Q: The target is the molybdopterin synthase sulfur carrier subunit from Gammaproteobacteria: MAITVKFFASLRERLGCTERQIDFSEPITVAEVWTLVGSGQPISENVLIAVNMEYADAETVVRDGDEVAFFPPVTGGGRL

The starting minibinder is: PPELLRRVVELAREIIERVKGMSDARDMKREAERVVREFGFEAEVLAVKLPHAVDFLLVIDLPEEGKELAVMIDYDFRSGELDIYVEEDPQ

Modelled complex:
Amino acid sequence: MAITVKFFASLRERLGCTERQIDFSEPITVAEVWTLVGSGQPISENVLIAVNMEYADAETVVRDGDEVAFFPPVTGGGRL
Amino acid sequence: PPELLRRVVELAREIIERVKGMSDARDMKREAERVVREFGFEAEVLAVKLPHAVDFLLVIDLPEEGKELAVMIDYDFRSGELDIYVEEDPQ
């Protein structure tokens, strides 16, 4: 099984990549995907999740061919 | 800068105008990417579909300023409300 994982904004820098393919033998949760691609630390509340272009949470199960996006919230607190 | 913000608002409005009537998030993402290029920006685009709305995250490169600009666009198909959030060098 394979899924595509995408990281946006500063998450790309923290994880050292923009996009990654992950292979696994059985369906896994978004939380497990994060652990596999990160430093083994749990996903923080500051990270938003989409699976197949729909909002998801850490307990969402992902399967073969799914696309998972991790991105930060944008709240308008920037210097502009 | 006021000129950059004005262009970002125009970009967001054009994206929404172009994706109205679409139902598929992948089509919406592709159209948003086209609009981004037409405006002369380099950006990564994420589209997220909700039952009655669409969200776009644009991560725009600003190489002359050495930073990135994150733009979140929320459009509600029921109310027609458009919300635009902008953040430099998003965390």
């Amino acid at each position: 099984m394979a899924i595509t994982v995408k990281f946006f904004a500063s998450l790309r820098e923290r994880l050292g990549c923009t996009e990654r393919q992950i292979d696994f033998s059985e369906p896994i949760t978004v939380a497990e995907v994060w652990t596999l691609v990160g430093s083994g630390q749990p996903i923080s509340e500051n990270v938003l999740i989409a699976v197949n272009m729909e909002y998801a949470d850490a307990e969402t199960v992902v399967r073969d061919g799914d696309e998972v996006a991790f991105f930060p919230p944008v709240t308008g607190g920037g210097r502009l | 800068p006021p000129e950059l913000l004005r262009r970002v608002v125009e970009l967001a409005r054009e994206i929404i105008e172009r994706v109205k009537g679409m139902s598929d998030a992948r089509d919406m993402k592709r159209e948003a990417e086209r609009v981004v290029r037409e405006f002369g920006f380099e950006a990564e685009v994420l589209a997220v579909k909700l039952p009655h709305a669409v969200d776009f995250l644009l991560v725009i490169d600003l190489p002359e300023e050495g930073k990135e600009l994150a733009v979140m666009i929320d459009y509600d198909f029921r109310s027609g409300e458009l919300d635009i959030y902008v953040e430099e060098d998003p965390q």

A: Every structure and outcome here is predicted, and none comes from measurement.

Q: The first design gives the binder leucine in place of Arg26, Tyr85 and Asp89, and glutamate in place of Asp55. What happens?

A: Arg26 touches target Met53 and forms a salt bridge with target Glu67. Asp55 hydrogen-bonds to target Tyr55, Tyr85 lies against target Val74 and Thr75, and Asp89 has no steady partner. The predicted effect is negative, so the start remains the baseline. Leu89 reaches target Ala9 and Glu55 keeps the hydrogen bond, but losing the salt bridge and some packing probably outweighs that.

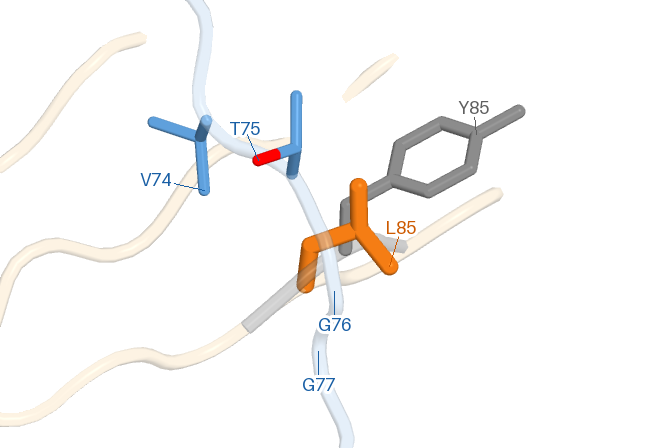
Leucine (orange) in place of binder Tyr85 (gray), with target residues Val74 to Gly77 in blue. In every panel, a dashed line is a polar contact in that particular model; only those that persist from model to model count as bonds in the text.

Q: What about tyrosine in place of Val86?

A: This valine, on the binder's fourth strand, touches target Leu80. The substitution is predicted to be advantageous and enters the baseline. Tyr86 packs against target Gly78 and Leu80, and its backbone pairs with target Gly77 and Gly78. Binder Glu87 gains hydrogen bonds to the backbone of target Thr75 and Gly76. The broad ring may help settle this glycine-rich tail.

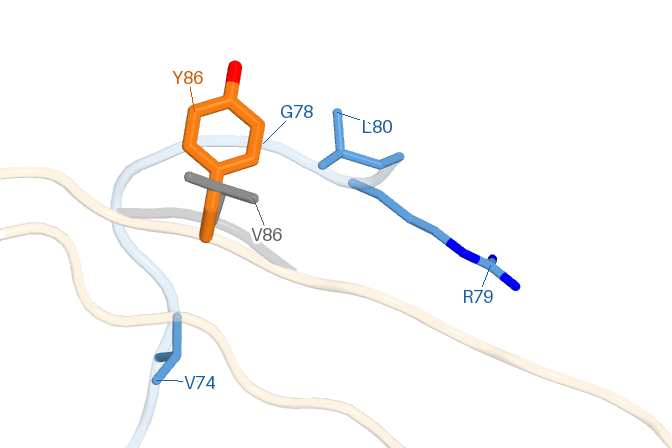
Tyrosine in place of binder Val86, with target Val74, Gly78, Arg79 and Leu80.

Q: And glutamine in place of Glu44, with glutamate in place of Tyr85?

A: Glu44, on the binder's first strand, rests against target Phe8, and Tyr85 now meets target Arg79. The pair is computed to be favorable and is carried forward. Gln44 hydrogen-bonds to target Arg12 and the backbone of target Phe7 and Ala9, while Glu85 stays against target Arg79. An amide both donates and accepts hydrogen bonds, which may explain the gain, though neither substitution is tested alone.

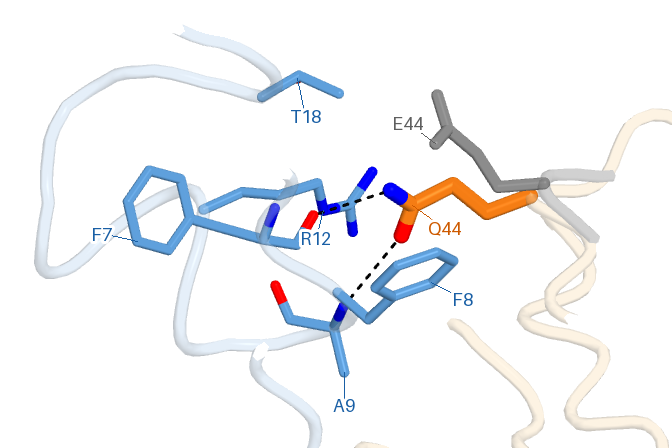
Glutamine in place of binder Glu44, with target Phe7, Phe8, Ala9 and Arg12.

Q: How does arginine in place of Asp89 fare?

A: Asp89, on the binder's fourth strand, makes no lasting contact. Arginine is predicted to be tolerated, without a clear gain, so the baseline stands. It only grazes target Ala9 and Ser10, presumably too lightly to matter.

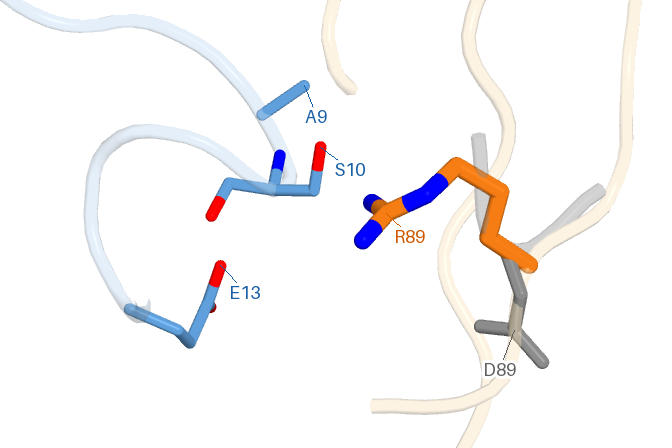
Arginine in place of binder Asp89, with target Ala9, Ser10 and Glu13.

Q: What about tyrosine in place of Lys49 and leucine in place of Asp55?

A: Lys49 pairs backbone to backbone with target Met53, and Asp55, on the binder's second strand, hydrogen-bonds to target Tyr55. This design is much less likely to bind, by the model. Tyr49 preserves the pairing, but Leu55 cannot make the side-chain hydrogen bond and hardly reaches the target tyrosine, making it the likelier cause.

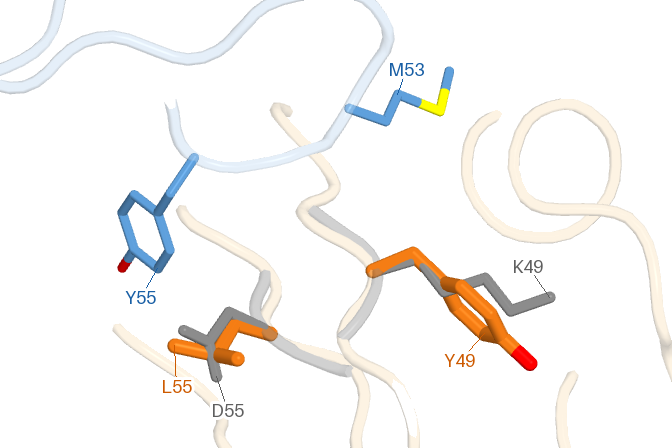
Tyrosine in place of binder Lys49 and leucine in place of Asp55, with target Met53 and Tyr55.

Q: And valine in place of Ala47?

A: Ala47, on the binder's first strand, only brushes target Met53. The predicted effect is neutral, and alanine stays. Valine makes equally faint contact, so its extra bulk seems to add little.

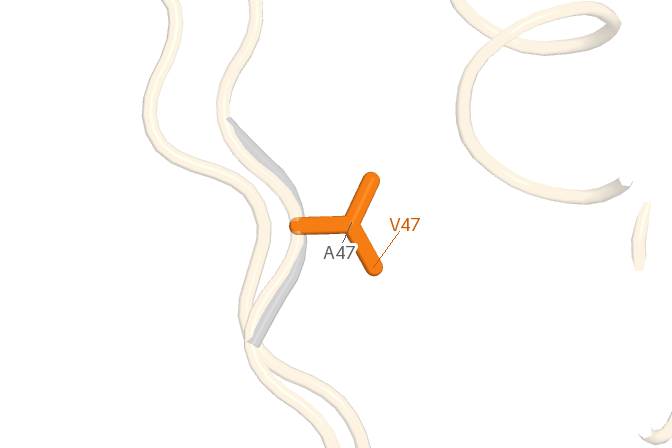
Valine in place of binder Ala47, with no target residue near enough to show.

Q: What does leucine in place of Glu87 do?

A: Glu87 lies against target Thr75 and hydrogen-bonds to its backbone. The substitution is predicted to be severely damaging. Leucine packs against target Val74 instead, which suggests that this baseline relies on the polar link to the tail.

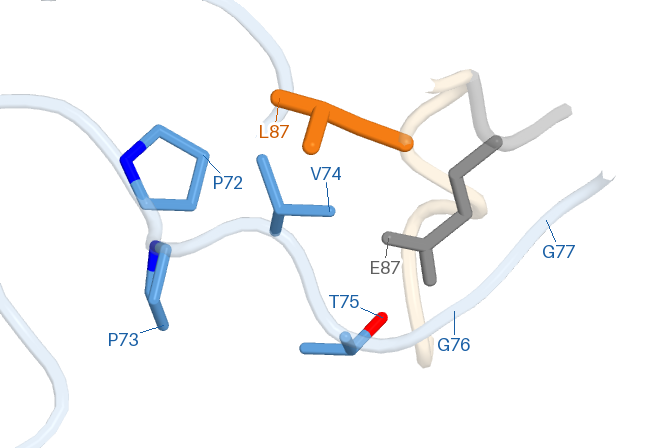
Leucine in place of binder Glu87, with target residues Pro72 to Gly77.

Q: Suppose the binder has isoleucine in place of Val8, threonine in place of Ser79, valine in place of Tyr86 and serine in place of Pro90?

A: Val8, on the binder's first helix, touches target Leu80. Tyr86 holds target Gly78 and Leu80, Pro90 meets target Ala9, and the loop residue Ser79 has no steady partner. The set is computed to be unfavorable. Val86 only skims the tail, and the other new residues make no stable contact. Binder Asp83 and Ile84 also lose their bonds to the tail, so a looser hold there is a plausible cause.

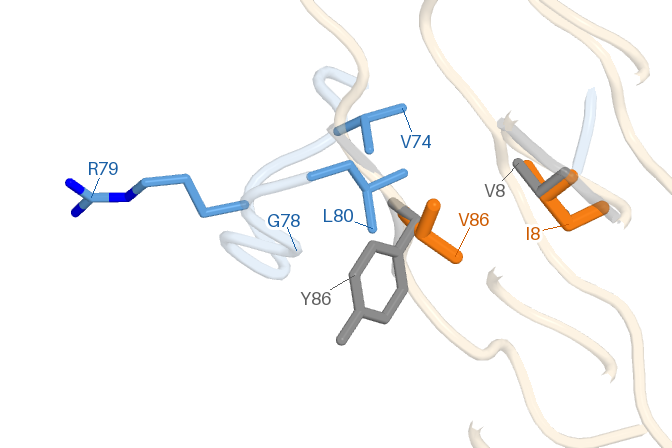
Valine in place of binder Tyr86 and isoleucine in place of Val8, with target Val74, Gly78, Arg79 and Leu80.

Q: What about leucine in place of Asp55 with alanine in place of Glu68?

A: Asp55 bonds to target Tyr55, and Glu68, on the binder's third strand, forms a salt bridge with target Arg12. The predicted effect is strongly negative. Both polar links disappear. Each design containing Leu55 fares badly, which points toward that position without isolating it.

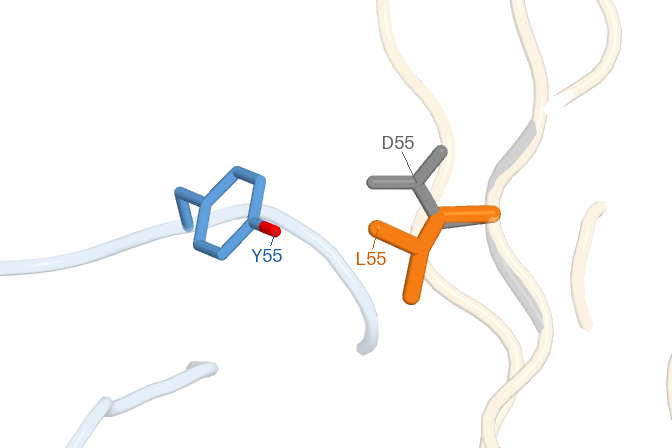
Leucine in place of binder Asp55, with target Tyr55.

Q: And leucine in place of Ala25 and Pro90, glutamine in place of Glu85, and asparagine in place of Gln91?

A: In that order, the old residues touch target Met53, Ala9, Arg79 and, faintly, Ser10. By the model, this design is less likely to bind. Leu90 adds contact with target Pro72 and Val74, and Asn91 hydrogen-bonds to target Ser10. However, binder Gln44 loses its bond to target Ala9 and its packing against target Arg12, which may cost more.

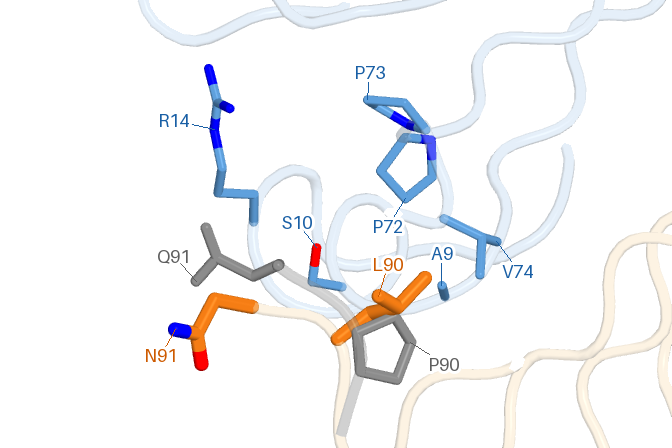
Leucine in place of binder Pro90 and asparagine in place of Gln91, with target Ala9, Ser10, Pro72 and Val74.

Q: What follows from glutamate in place of Gln44, arginine in place of Lys49, asparagine in place of Ala70 and alanine in place of Tyr86?

A: Gln44 bonds to the target backbone at Phe7 and Ala9, Lys49 at Met53, and Tyr86 at Gly78, while Ala70 brushes target Val74. The combination is predicted to be damaging. Arg49 and Asn70 alter few contacts. Glu44 forms a salt bridge with target Arg12, but the backbone bonds from binder positions 44 and 86 vanish, probably the greater loss.

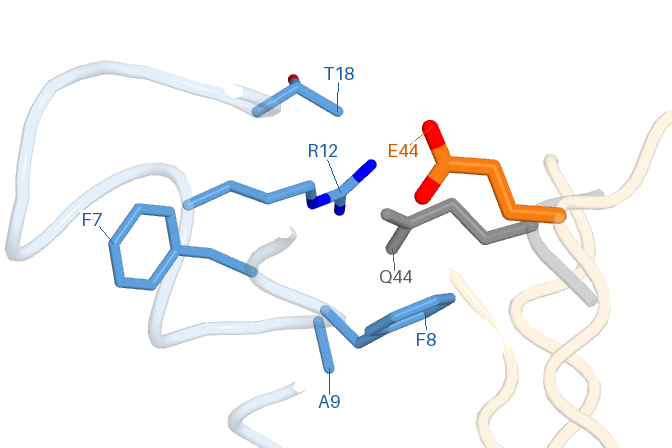
Glutamate in place of binder Gln44, with target Phe7, Phe8, Ala9 and Arg12.

Q: How about arginine in place of Leu50 and Asp89, asparagine in place of Ala70, and leucine in place of Glu87?

A: Leu50 rests on target Tyr55, Asp89 lacks a steady partner, Ala70 grazes target Val74, and Glu87 bonds to target Thr75. The predicted effect is positive, and this becomes the baseline. Arg50 stays on target Tyr55, while Asn70 and Leu87 make only light contact. Arg89 packs against target Ser10 and forms a salt bridge with target Glu13, despite the like charge of target Arg12 nearby. That bridge may help, but Arg89 alone is neutral and Leu87 alone very unfavorable, so the substitutions seem to depend on one another in ways the contacts do not fully explain.

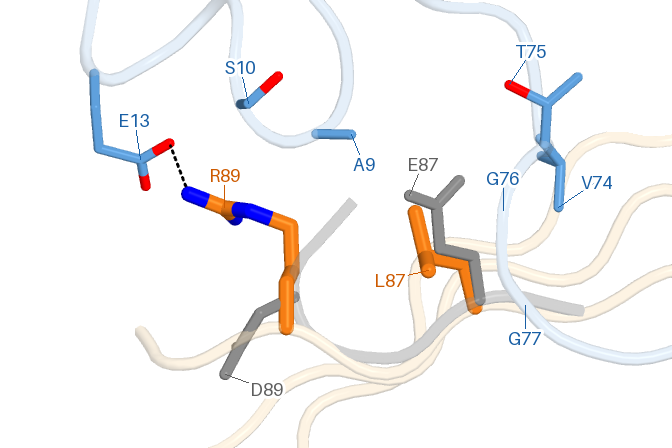
Leucine in place of binder Glu87 and arginine in place of Asp89, with target Ser10, Glu13 and Val74 to Gly77.

Q: And glutamate in place of Leu46, with methionine in place of Leu87?

A: Leu46, on the binder's first strand, sits against target Phe8, Ala69 and Phe71, and Leu87 skims the tail. The pair is computed to be highly unfavorable. Met87 packs more fully against the tail, but Glu46 loses target Ala69, and binder Leu57 loses target Phe8. Pushing a charge into this hydrophobic patch is the likely problem.

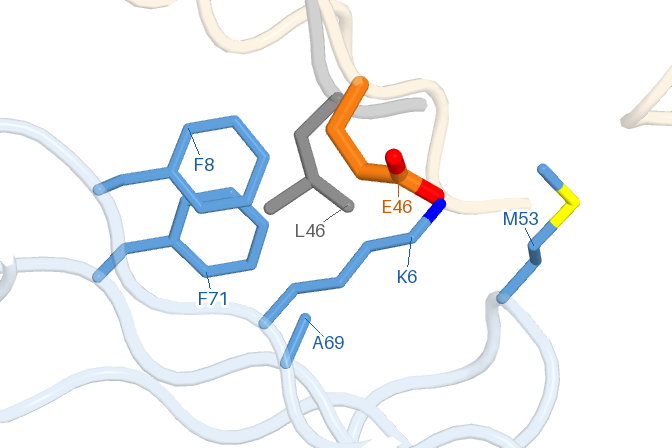
Glutamate in place of binder Leu46, with target Phe8, Ala69 and Phe71.

Q: What about glutamate in place of Arg26 and phenylalanine in place of Leu87?

A: Arg26, on the binder's second helix, touches target Met53, and Leu87 lightly meets the tail. Both together are predicted to be tolerated, leaving the baseline unchanged. Phe87 rests on target Gly76, and Glu26 still touches target Met53, suggesting that this contact needs no particular charge.

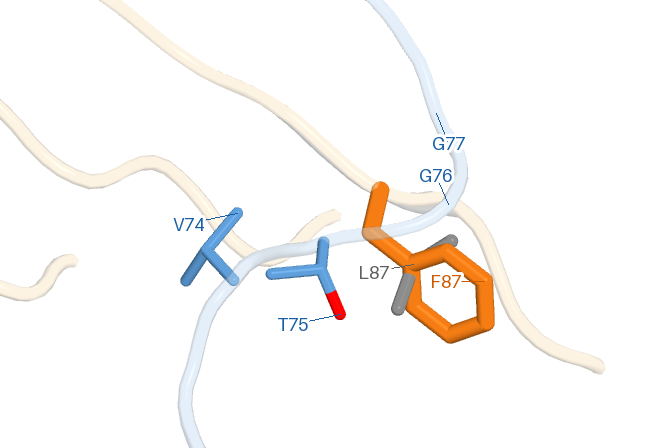
Phenylalanine in place of binder Leu87, with target residues Val74 to Gly77.

Q: And tryptophan in place of Arg26, with isoleucine in place of Tyr86?

A: Arg26 meets target Met53, while Tyr86 covers target Gly78, Arg79 and Leu80. The model makes this design less likely to bind. Trp26 adds contact with target Glu67, but Ile86 only grazes target Val74, and the binder's first helix loses target Leu80. Releasing the tail probably dominates.

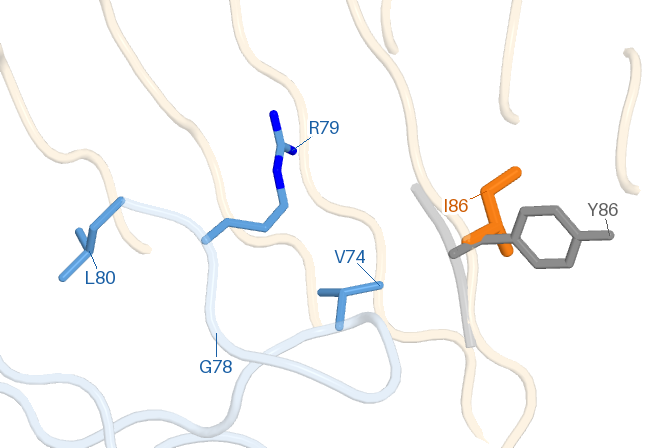
Isoleucine in place of binder Tyr86, with target Val74, Gly78, Arg79 and Leu80.

Q: What happens with alanine in place of Leu5, lysine in place of Glu68, leucine in place of Tyr86 and phenylalanine in place of Leu87?

A: Leu5 touches target Leu80, Glu68 pairs with target Arg12, Tyr86 holds the tail, and Leu87 brushes it. The set is predicted to be very damaging. The binder cannot be placed reliably, so its new contacts are unknown. Charge repulsion and a weakened hold on the tail are only possible explanations.

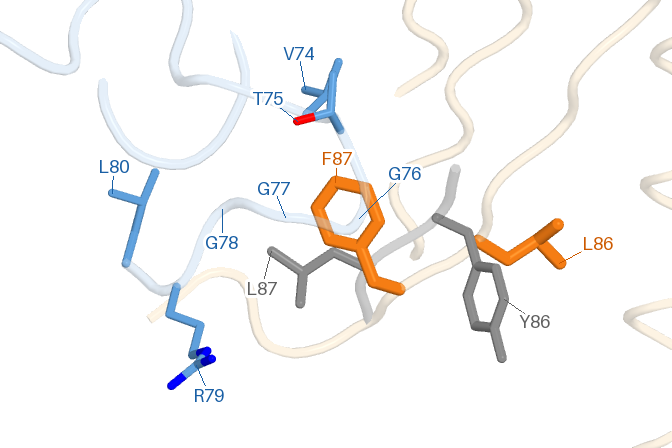
Leucine in place of binder Tyr86 and phenylalanine in place of Leu87, with target residues Val74 to Leu80.

Q: Which design is best overall?

A: The one carrying Gln44, Arg50, Asn70, Glu85, Tyr86, Leu87 and Arg89. By the model, it is far more likely to bind than the start, and its interface is predicted with confidence.

Its sequence is: PPELLRRVVELAREIIERVKGMSDARDMKREAERVVREFGFEAQVLAVKRPHAVDFLLVIDLPEEGKELNVMIDYDFRSGELDIEYLERPQ

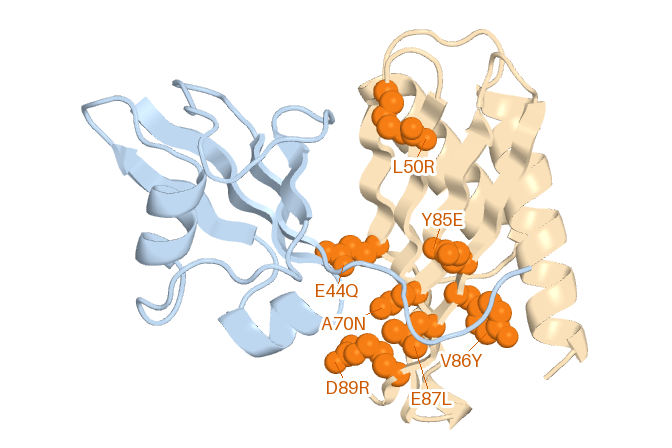
The whole final complex, with the target pale blue, the binder pale orange and side chains that differ from the start as orange spheres.

Q: What does this target want from a binder?

A: The predictions favor a hydrophobic center, with binder Leu46 and Leu57 against target Phe8 and Phe71. Around it they favor polar partners: an amide at binder position 44 for the backbone of target Phe7 and Ala9, a carboxylate at 55 for target Tyr55, and probably another at 68 for target Arg12. The clearest single gain is tyrosine at binder position 86, which holds the target's tail with help from the first helix. Binder Arg89, facing target Glu13, is favored only alongside its companion substitutions.

The predictions argue against a charge at binder position 46, leucine at 55 and smaller aliphatic residues at 86, although most of that evidence comes from combined substitutions. They also disfavor leucine in place of Glu87 on its own, so that position is best judged together with the rest of the design.